# Side-chain choices for a nanobody against recombination endonuclease VII

This site on recombination endonuclease VII from Actinomycetes posed a mixed chemical problem. Its helices and loops placed a few hydrophobic side chains among exposed backbone, glycines and flexible charged groups, so a binder had to cover nonpolar surface without leaving polar atoms unpaired.

Target sequence: MCETCRKKTRSKASHEARVTATYGLLAGEYDQLFKAQGGVCAGCLQPRTQRLSVDHDHKSQLVRGLLCRRCNGHVLPYSKDSPETLRRLADYLENPPALRILGKRYYQGEDKSKRKRKKRNVVR

Starting nanobody (VHH): EVQLVESGGGLVQPGGSLRLSCAASGRTVSEIYMAWYRQAPGKGRELVAGINPLGSTKYADSVKGRFTISRDNAKNTLYLQMNSLRPEDTAVYYCVALEILGEDEDDYEYEYKLYWGQGTLVTVSS

The two are predicted to dock like this:
């Protein structure tokens, strides 16, 4: 077995051991979830070059699926895992109070968001 | 190897409808992530809609409520139903399939290959 092949085999085995020890998944079950999700994050539906994280409910300890680092590490924690908060924010974005109350008003400042290039994952 | 053939593009008046089709071979449309992208003249490619094997969908803000992505597993075909078309929807539309090739042994990265169809032109003009 070549040096590169041995390194890849060890890395995959190390990942499966960690997933099994931490989340109680059987051999191959991570790959089963990954294939079922189409190789994309279950939250944002974006393909990622980095391995998707196994997500769990912190109260029940149930495994829920595979999420990218942004969804698992930022979006869910900042919303405190609250479906109600996420739904309220989605409704806010779709029906902003200022538009209902005042009509259209536009930001008059410098738009710094247009200066940043969007990061691209493996998808092109 | 995945092959994708789009059809259904054409000239349509504003407010009209079109349905794009993407016949796939090499993989089953219900088992992979598939998407529609579009490219308007002088612009880059942008995501229009995506669907994963579980049936979860994602849409660009500019098309939400007007476009619907779907698939027919029996025909192994992906669809994009486009309603209430506007001149700014004028573009070449591409069918895209994501194939998972494997993962990088360091940093837990996945390797993907995107398969693109040839594109079908949609022109919306009065």
């Amino acid at each position: 077995m070549c040096e590169t092949c041995r390194k890849k085999t060890r890395s995959k085995a190390s990942h499966e051991a960690r997933v099994t020890a931490t989340y109680g998944l059987l051999a191959g079950e991570y790959d089963q979830l990954f294939k079922a999700q189409g190789g994309v994050c279950a939250g944002c539906l974006q393909p990622r070059t980095q391995r998707l994280s196994v997500d769990h409910d912190h109260k029940s300890q149930l495994v829920r699926g595979l999420l990218c680092r942004r969804c698992n590490g930022h979006v869910l924690p900042y919303s405190k895992d609250s479906p109600e908060t996420l739904r309220r924010l989605a409704d806010y974005l779709e029906n902003p109070p200022a538009l209902r109350i005042l009509g259209k008003r536009y930001y008059q400042g410098e738009d710094k968001s247009k200066r940043k290039r969007k990061k691209r994952n493996v998808v092109r | 190897e995945v092959q994708l053939v789009e059809s259904g593009g054409g000239l349509v008046q504003p407010g009209g409808s079109l349905r794009l089709s993407c016949a796939a071979s090499g993989r089953t449309v219900s088992e992979i992530y598939m998407a529609w992208y579009r490219q308007a003249p002088g612009k880059g490619r942008e995501l229009v809609a995506g669907i994963n094997p579980l049936g979860s969908t994602k849409y660009a803000d500019s098309v939400k409520g007007r476009f619907t992505i779907s698939r027919d597993n029996a025909k192994n075909t992906l669809y994009l139903q486009m309603n209430s078309l506007r001149p700014e929807d004028t573009a070449v539309y591409y069918c895209v399939a994501l194939e998972i090739l494997g993962e990088d042994e360091d940093d837990y990265e996945y390797e993907y290959k995107l398969y693109w169809g040839q594109g079908t032109l949609v022109t919306v003009s009065s």

All structures and changes in binding were computed, and none was measured in the laboratory. Numbering runs sequentially along each chain and follows no antibody scheme. Each variant was made from the best design so far, called the baseline, and compared with it.

At the start, the binder's Y33 in CDR1 rested on target V40. In CDR2, N52, S56 and K58 gathered around target L45, while P53 and L54 met the helix end around target A36. In CDR3, I100 and Y110 shared target F34, and Y108 to Y110 and Y112 lined the target loop from P47 to R51.

## Variant 1: E103->F and Y108->G

Per the model, E103->F with Y108->G probably boosted affinity for the target. The binder's E103 had formed a salt bridge with target R51, and F103 lay against that arginine instead. Binder Y108 had also touched R51 and shared a backbone hydrogen bond with it, whereas G108 only grazed target T49.

An aromatic ring can pair well with arginine's flat guanidinium group, and glycine may have let the loop relax, but the two effects were not separated. Both mutations entered the baseline.

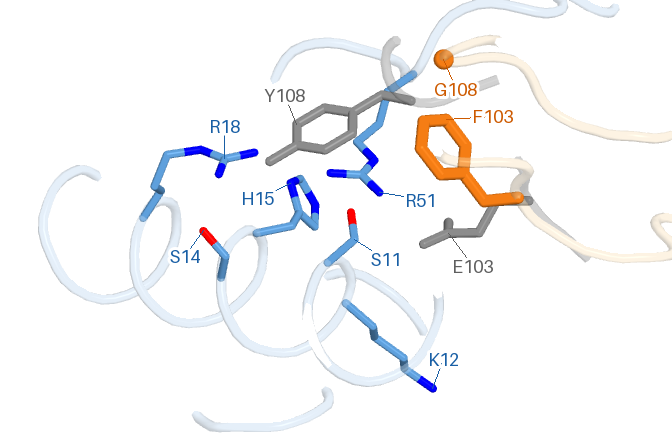
E103->F and Y108->G near target K12, H15 and R51, with old side chains gray, new ones orange and target residues blue. Only one of the repeated predictions is pictured each time, with dashes for its possible hydrogen bonds; the description keeps to bonds found in a majority of the models.

## Variant 2: P53->L

P53->L was evaluated next, and the result was predicted to bind far more loosely than the baseline. The binder's proline had fitted against target A36, Q37 and G38, where a helix gives way to a loop. With leucine, no reliable binding arrangement emerged. Proline's compact ring and constrained backbone may have suited this close approach, and it was retained.

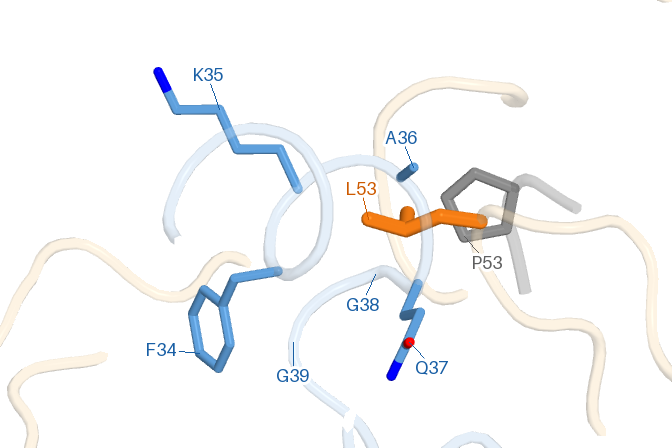
P53->L laid onto the baseline pose, beside target A36, Q37 and G38.

## Variant 3: E111->V

Following E111->V, the target was expected to be bound about as well as by the baseline. Neither side chain at this CDR3 position kept a lasting contact with the target, which may explain why removing the charge mattered so little. Binder Y112 lost its contact with target T49 at no evident cost. The mutation was not kept.

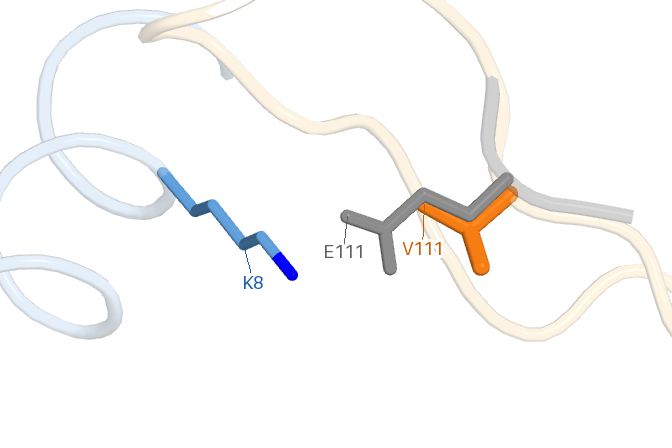
E111->V, shown with target K8.

## Variant 4: I100->Y and Y110->D

The model indicated that I100->Y with Y110->D probably lowered affinity sharply. Binder I100 had covered target F34 and G39, while Y110 had touched F34, Q50 and R51 and made a backbone hydrogen bond with T49. The variant could not be placed with confidence and was dropped. Aspartate may have put a charge where a ring had sheltered F34, or tyrosine may have crowded position 100.

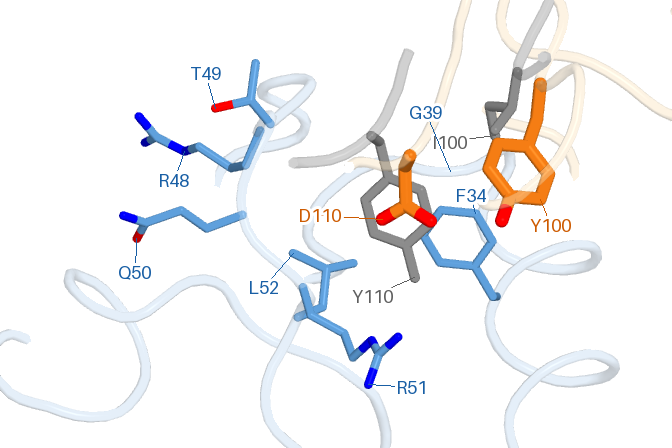
I100->Y and Y110->D laid onto the baseline pose, near target F34, G39, T49 and R51.

## Variant 5: N52->H

N52->H gave a binder modelled as much looser than the baseline. The binder's asparagine had sat against target L45, and with histidine the complex had no dependable geometry. The larger, stiffer ring may not have fitted where a small amide had, so N52 stayed.

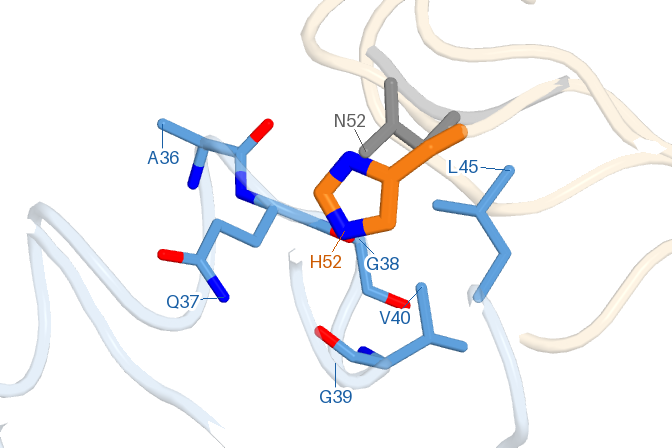
N52->H laid onto the baseline pose, near target Q37, V40 and L45.

## Variant 6: D107->T

After D107->T, the target was predicted to be bound better than by the baseline. Neither residue at this CDR3 position touched the target consistently, so the contacts did not explain the gain. A shift in the shape preferences of this very acidic loop was one possibility. T107 was carried forward.

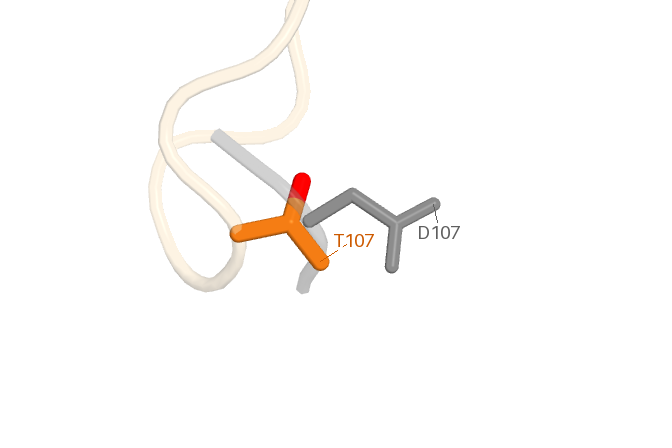
D107->T, with no target residue close enough to be drawn.

## Variant 7: I100->F and F103->Q

Per the model, I100->F with F103->Q probably left affinity about where it was. Binder F100 still met target F34 but no longer G39, and Q103 only brushed target R51. Position 100 thus appeared to tolerate another hydrophobic side chain, although a gain from one mutation could have hidden a loss from the other. Neither was adopted.

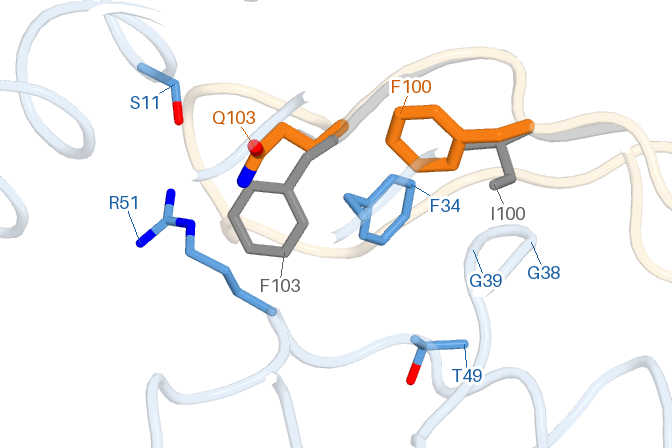
I100->F and F103->Q, with target F34, G39 and R51.

## Variant 8: Y33->P and P53->L

When Y33->P and P53->L were evaluated together, the computed binding was far looser than the baseline's. Binder Y33 had covered target G38 and V40, next to P53 on the helix end, and the variant found no convincing fit. P53->L had already been damaging alone, so this said little about proline at 33. The baseline stood.

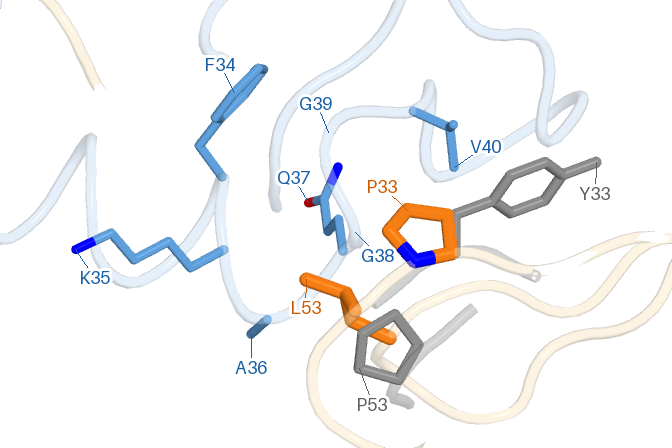
Y33->P and P53->L laid onto the baseline pose, near target A36, G38 and V40.

## Variant 9: L54->F and F103->Y

Following L54->F and F103->Y, the target was expected to be bound much worse than by the baseline. Binder L54 had touched target A36 and shared a backbone hydrogen bond with it, while F103 had leaned on target R51. The new complex was too uncertain to read. Either a bulkier ring at the helix end or the added hydroxyl at 103 could have been responsible, and both were discarded.

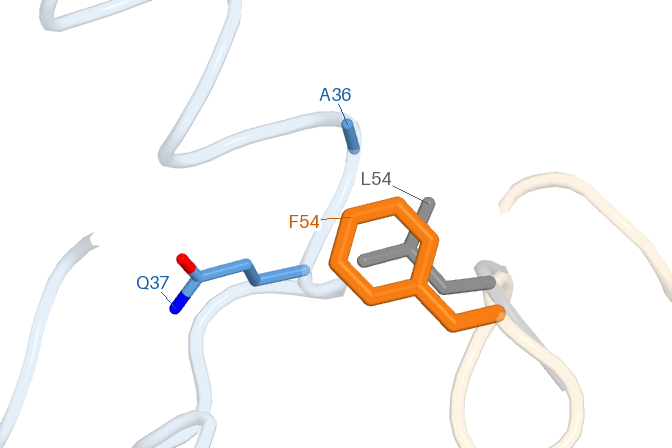
L54->F beside target A36 and Q37.

## Variant 10: N52->Y and F103->D

According to the model, N52->Y with F103->D probably cut affinity greatly. Binder N52 had lain against target Q37 and L45, and F103 against R51, but the variant had no trustworthy placement. Crowding at 52 would agree with the histidine result, though the loss of the ring at 103 may also have contributed. Neither mutation was kept.

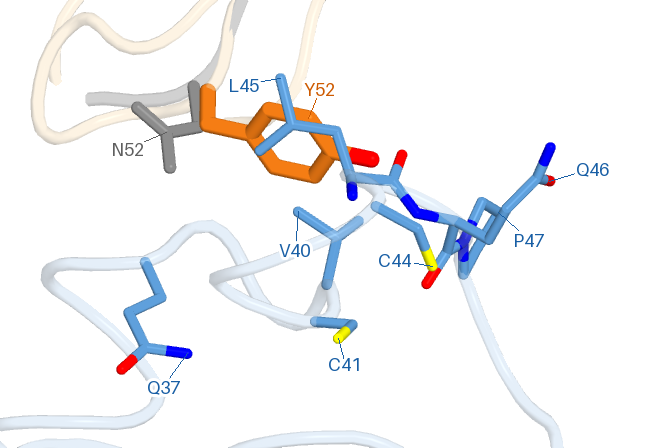
N52->Y laid onto the baseline pose, near target Q37, V40 and L45.

## Variant 11: L54->V and F103->R

The pairing of L54->V and F103->R produced a binder predicted to be far looser than the baseline. Binder V54 still touched target A36 but lacked the backbone hydrogen bond. R103 left target R51 and only skimmed H15, Y30 and D31. The nanobody shifted, and its E109 and Y110 lost contact with target T49 and R51, respectively.

Valine's branching next to the backbone may have disturbed CDR2, or the basic surface may have repelled arginine. The pair was set aside.

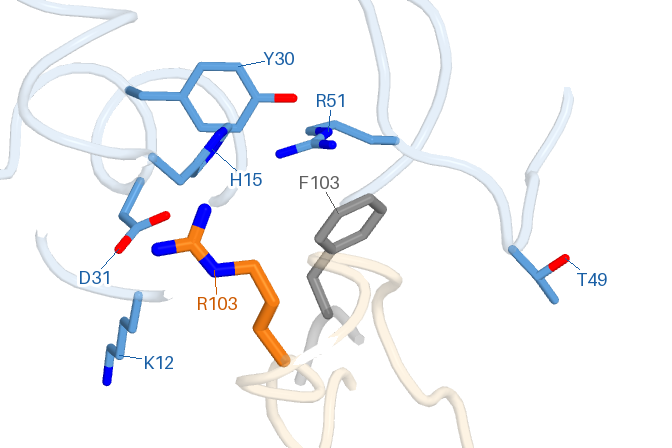
F103->R among target H15, Y30, D31 and R51.

## Variant 12: Y33->I

After Y33->I, the target was computed to be bound far worse than by the baseline. The binder's tyrosine had spanned target G38 and V40, and isoleucine yielded no well-defined complex. Hydrophobicity alone seemed insufficient, perhaps because a flat ring lies more closely over glycine than a branched chain can. Y33 remained.

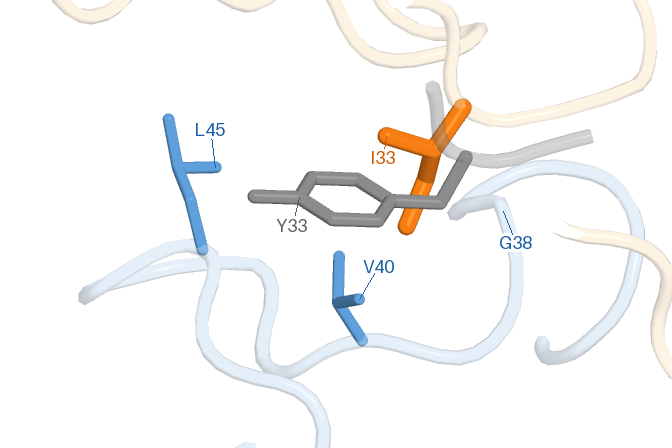
Y33->I near target G38, V40 and L45.

## Variant 13: F103->W and Y112->L

Per the model, F103->W with Y112->L probably raised affinity. Whereas binder F103 had rested on target R51, W103 lay against S11, K12 and H15 and hydrogen bonded to the backbone of R10. Tryptophan offers both a broader face and a ring NH that phenylalanine lacks.

Binder L112 gave up the tyrosine's hydrogen bonds to the backbone of target G39 and R48 and joined the hydrophobic cover on F34. Elsewhere, binder Y33 gained contact with target L45 and P47 and a hydrogen bond to the L45 backbone, while binder L98 lost P47 and Y110 lost its hold on T49 and R51. The gain belonged to the pair, and both entered the baseline.

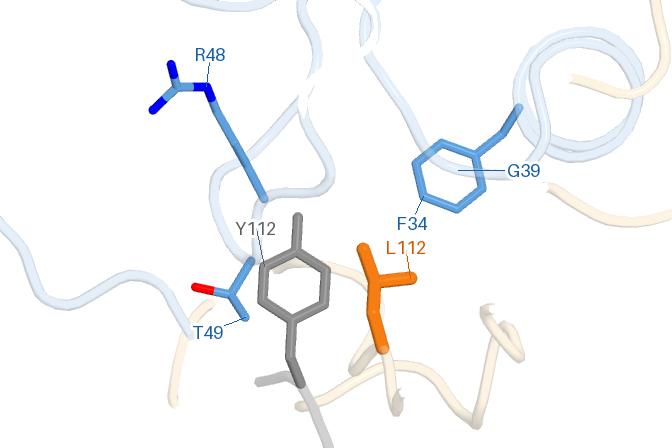
Y112->L near target F34, G39, R48 and T49.

## Variant 14: Y33->V and I100->E

With Y33->V and I100->E under evaluation, the modelled binder was much looser than the baseline. Binder Y33 had reached across target G38, V40, L45 and P47, and I100 had met F34, K35 and G39. No credible pose remained. Valine echoed the isoleucine result at 33, and glutamate would be costly to bury beside F34, so either could account for the loss. Both were dropped.

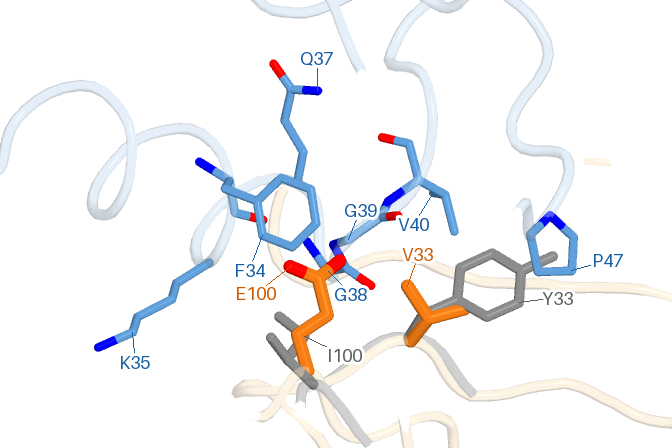
Y33->V and I100->E laid onto the baseline pose, near target F34, K35, V40 and P47.

## Variant 15: W103->Q and E109->Q

Following W103->Q and E109->Q, the target was expected to be bound worse than by the baseline. Of the tryptophan's target partners, binder Q103 kept only K12. Binder E109 had touched target R51 and hydrogen bonded to its backbone, whereas Q109 rested on T49 and Q50. Binder Y33 also lost target L45 and P47. Losses at either mutated position could have mattered, and the baseline was unchanged.

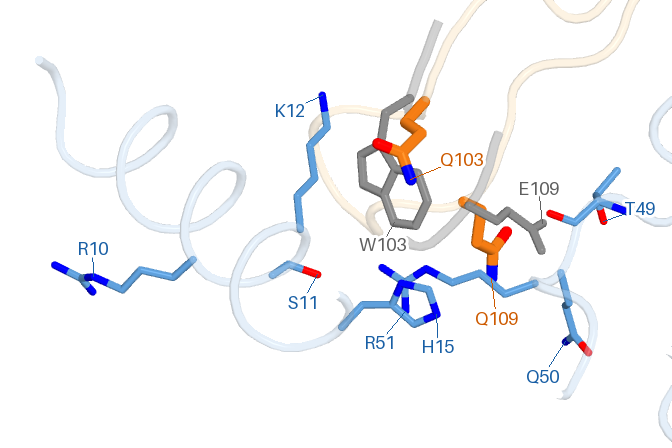
W103->Q and E109->Q, with target R10, K12, H15 and R51.

## Variant 16: W103->T

The model suggested that W103->T alone probably lowered affinity. Binder T103 touched target K12 but lost S11, H15 and the hydrogen bond to R10, and binder Y33 again let go of target L45. New contacts, including a hydrogen bond from binder K58 to target Q46, did not compensate. This isolated the value of W103 over threonine, plausibly a matter of reach and ring area, and tryptophan stayed.

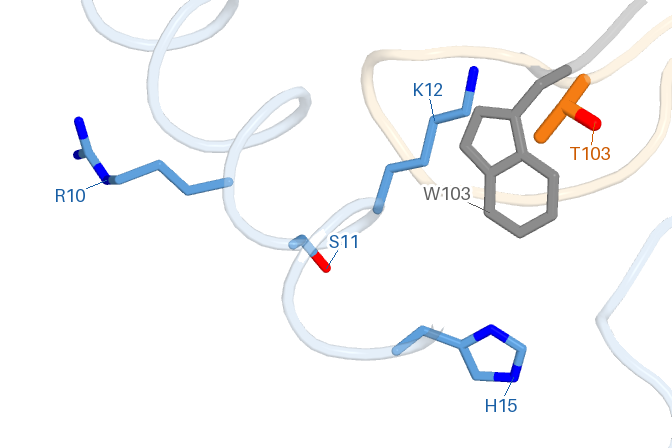
W103->T beside target R10, S11, K12 and H15.

## Variant 17: P53->Y and S56->G

Combining P53->Y and S56->G gave a binder predicted to be far looser than the baseline. Binder P53 had fitted against target A36 to G38, and S56 against L45, but the variant's position could not be established. As with leucine, a larger residue at 53 may have spoiled the close fit, though glycine could also have loosened CDR2. Neither was retained.

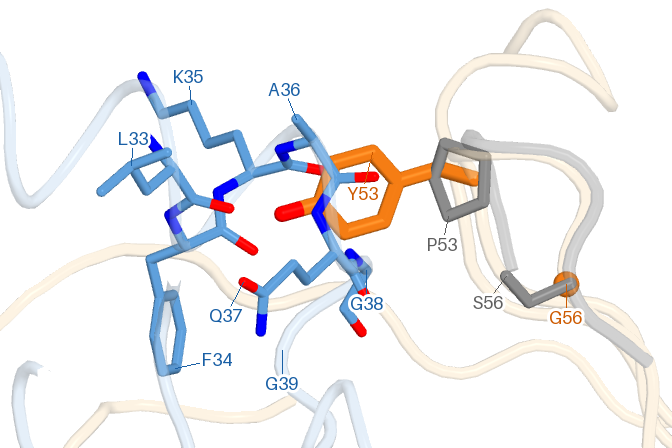
P53->Y and S56->G laid onto the baseline pose, near target A36, Q37 and G38.

## The resulting design and the target's preferences

The best design was variant 13, which differed from the start by E103->W, D107->T, Y108->G and Y112->L. It had a confidently modelled interface and was predicted to bind far better than the starting nanobody.

Final sequence: EVQLVESGGGLVQPGGSLRLSCAASGRTVSEIYMAWYRQAPGKGRELVAGINPLGSTKYADSVKGRFTISRDNAKNTLYLQMNSLRPEDTAVYYCVALEILGWDEDTGEYELKLYWGQGTLVTVSS

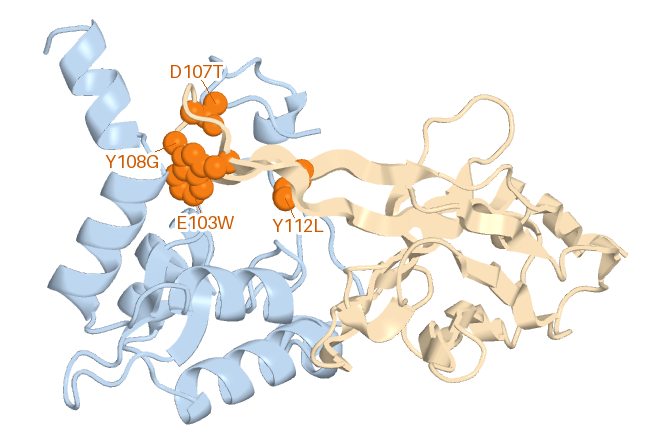
The whole final complex, with the target pale blue, the binder pale orange and side chains that differ from the start as orange spheres.

The predictions favored tyrosine at binder position 33, spread over target G38, V40, L45 and P47, and tryptophan at 103, against target R10 to K12 and H15. Each combined a broad ring with a hydrogen bond to the target's backbone. Around target F34 they favored hydrophobic cover from binder I100, Y110 and L112, with phenylalanine at 100 tolerated in one pairing. In CDR2 they favored compact N52 and P53 against target L45 and the helix end. Threonine was preferred to aspartate at 107 despite making no lasting contact.

The clearest things to avoid, by these predictions, were larger residues at binder positions 52 and 53, a branched aliphatic at 33 and a small polar replacement for W103. Acidic residues at 100 or 110 and replacements for L54 also looked unfavorable, although that evidence came only from paired mutations.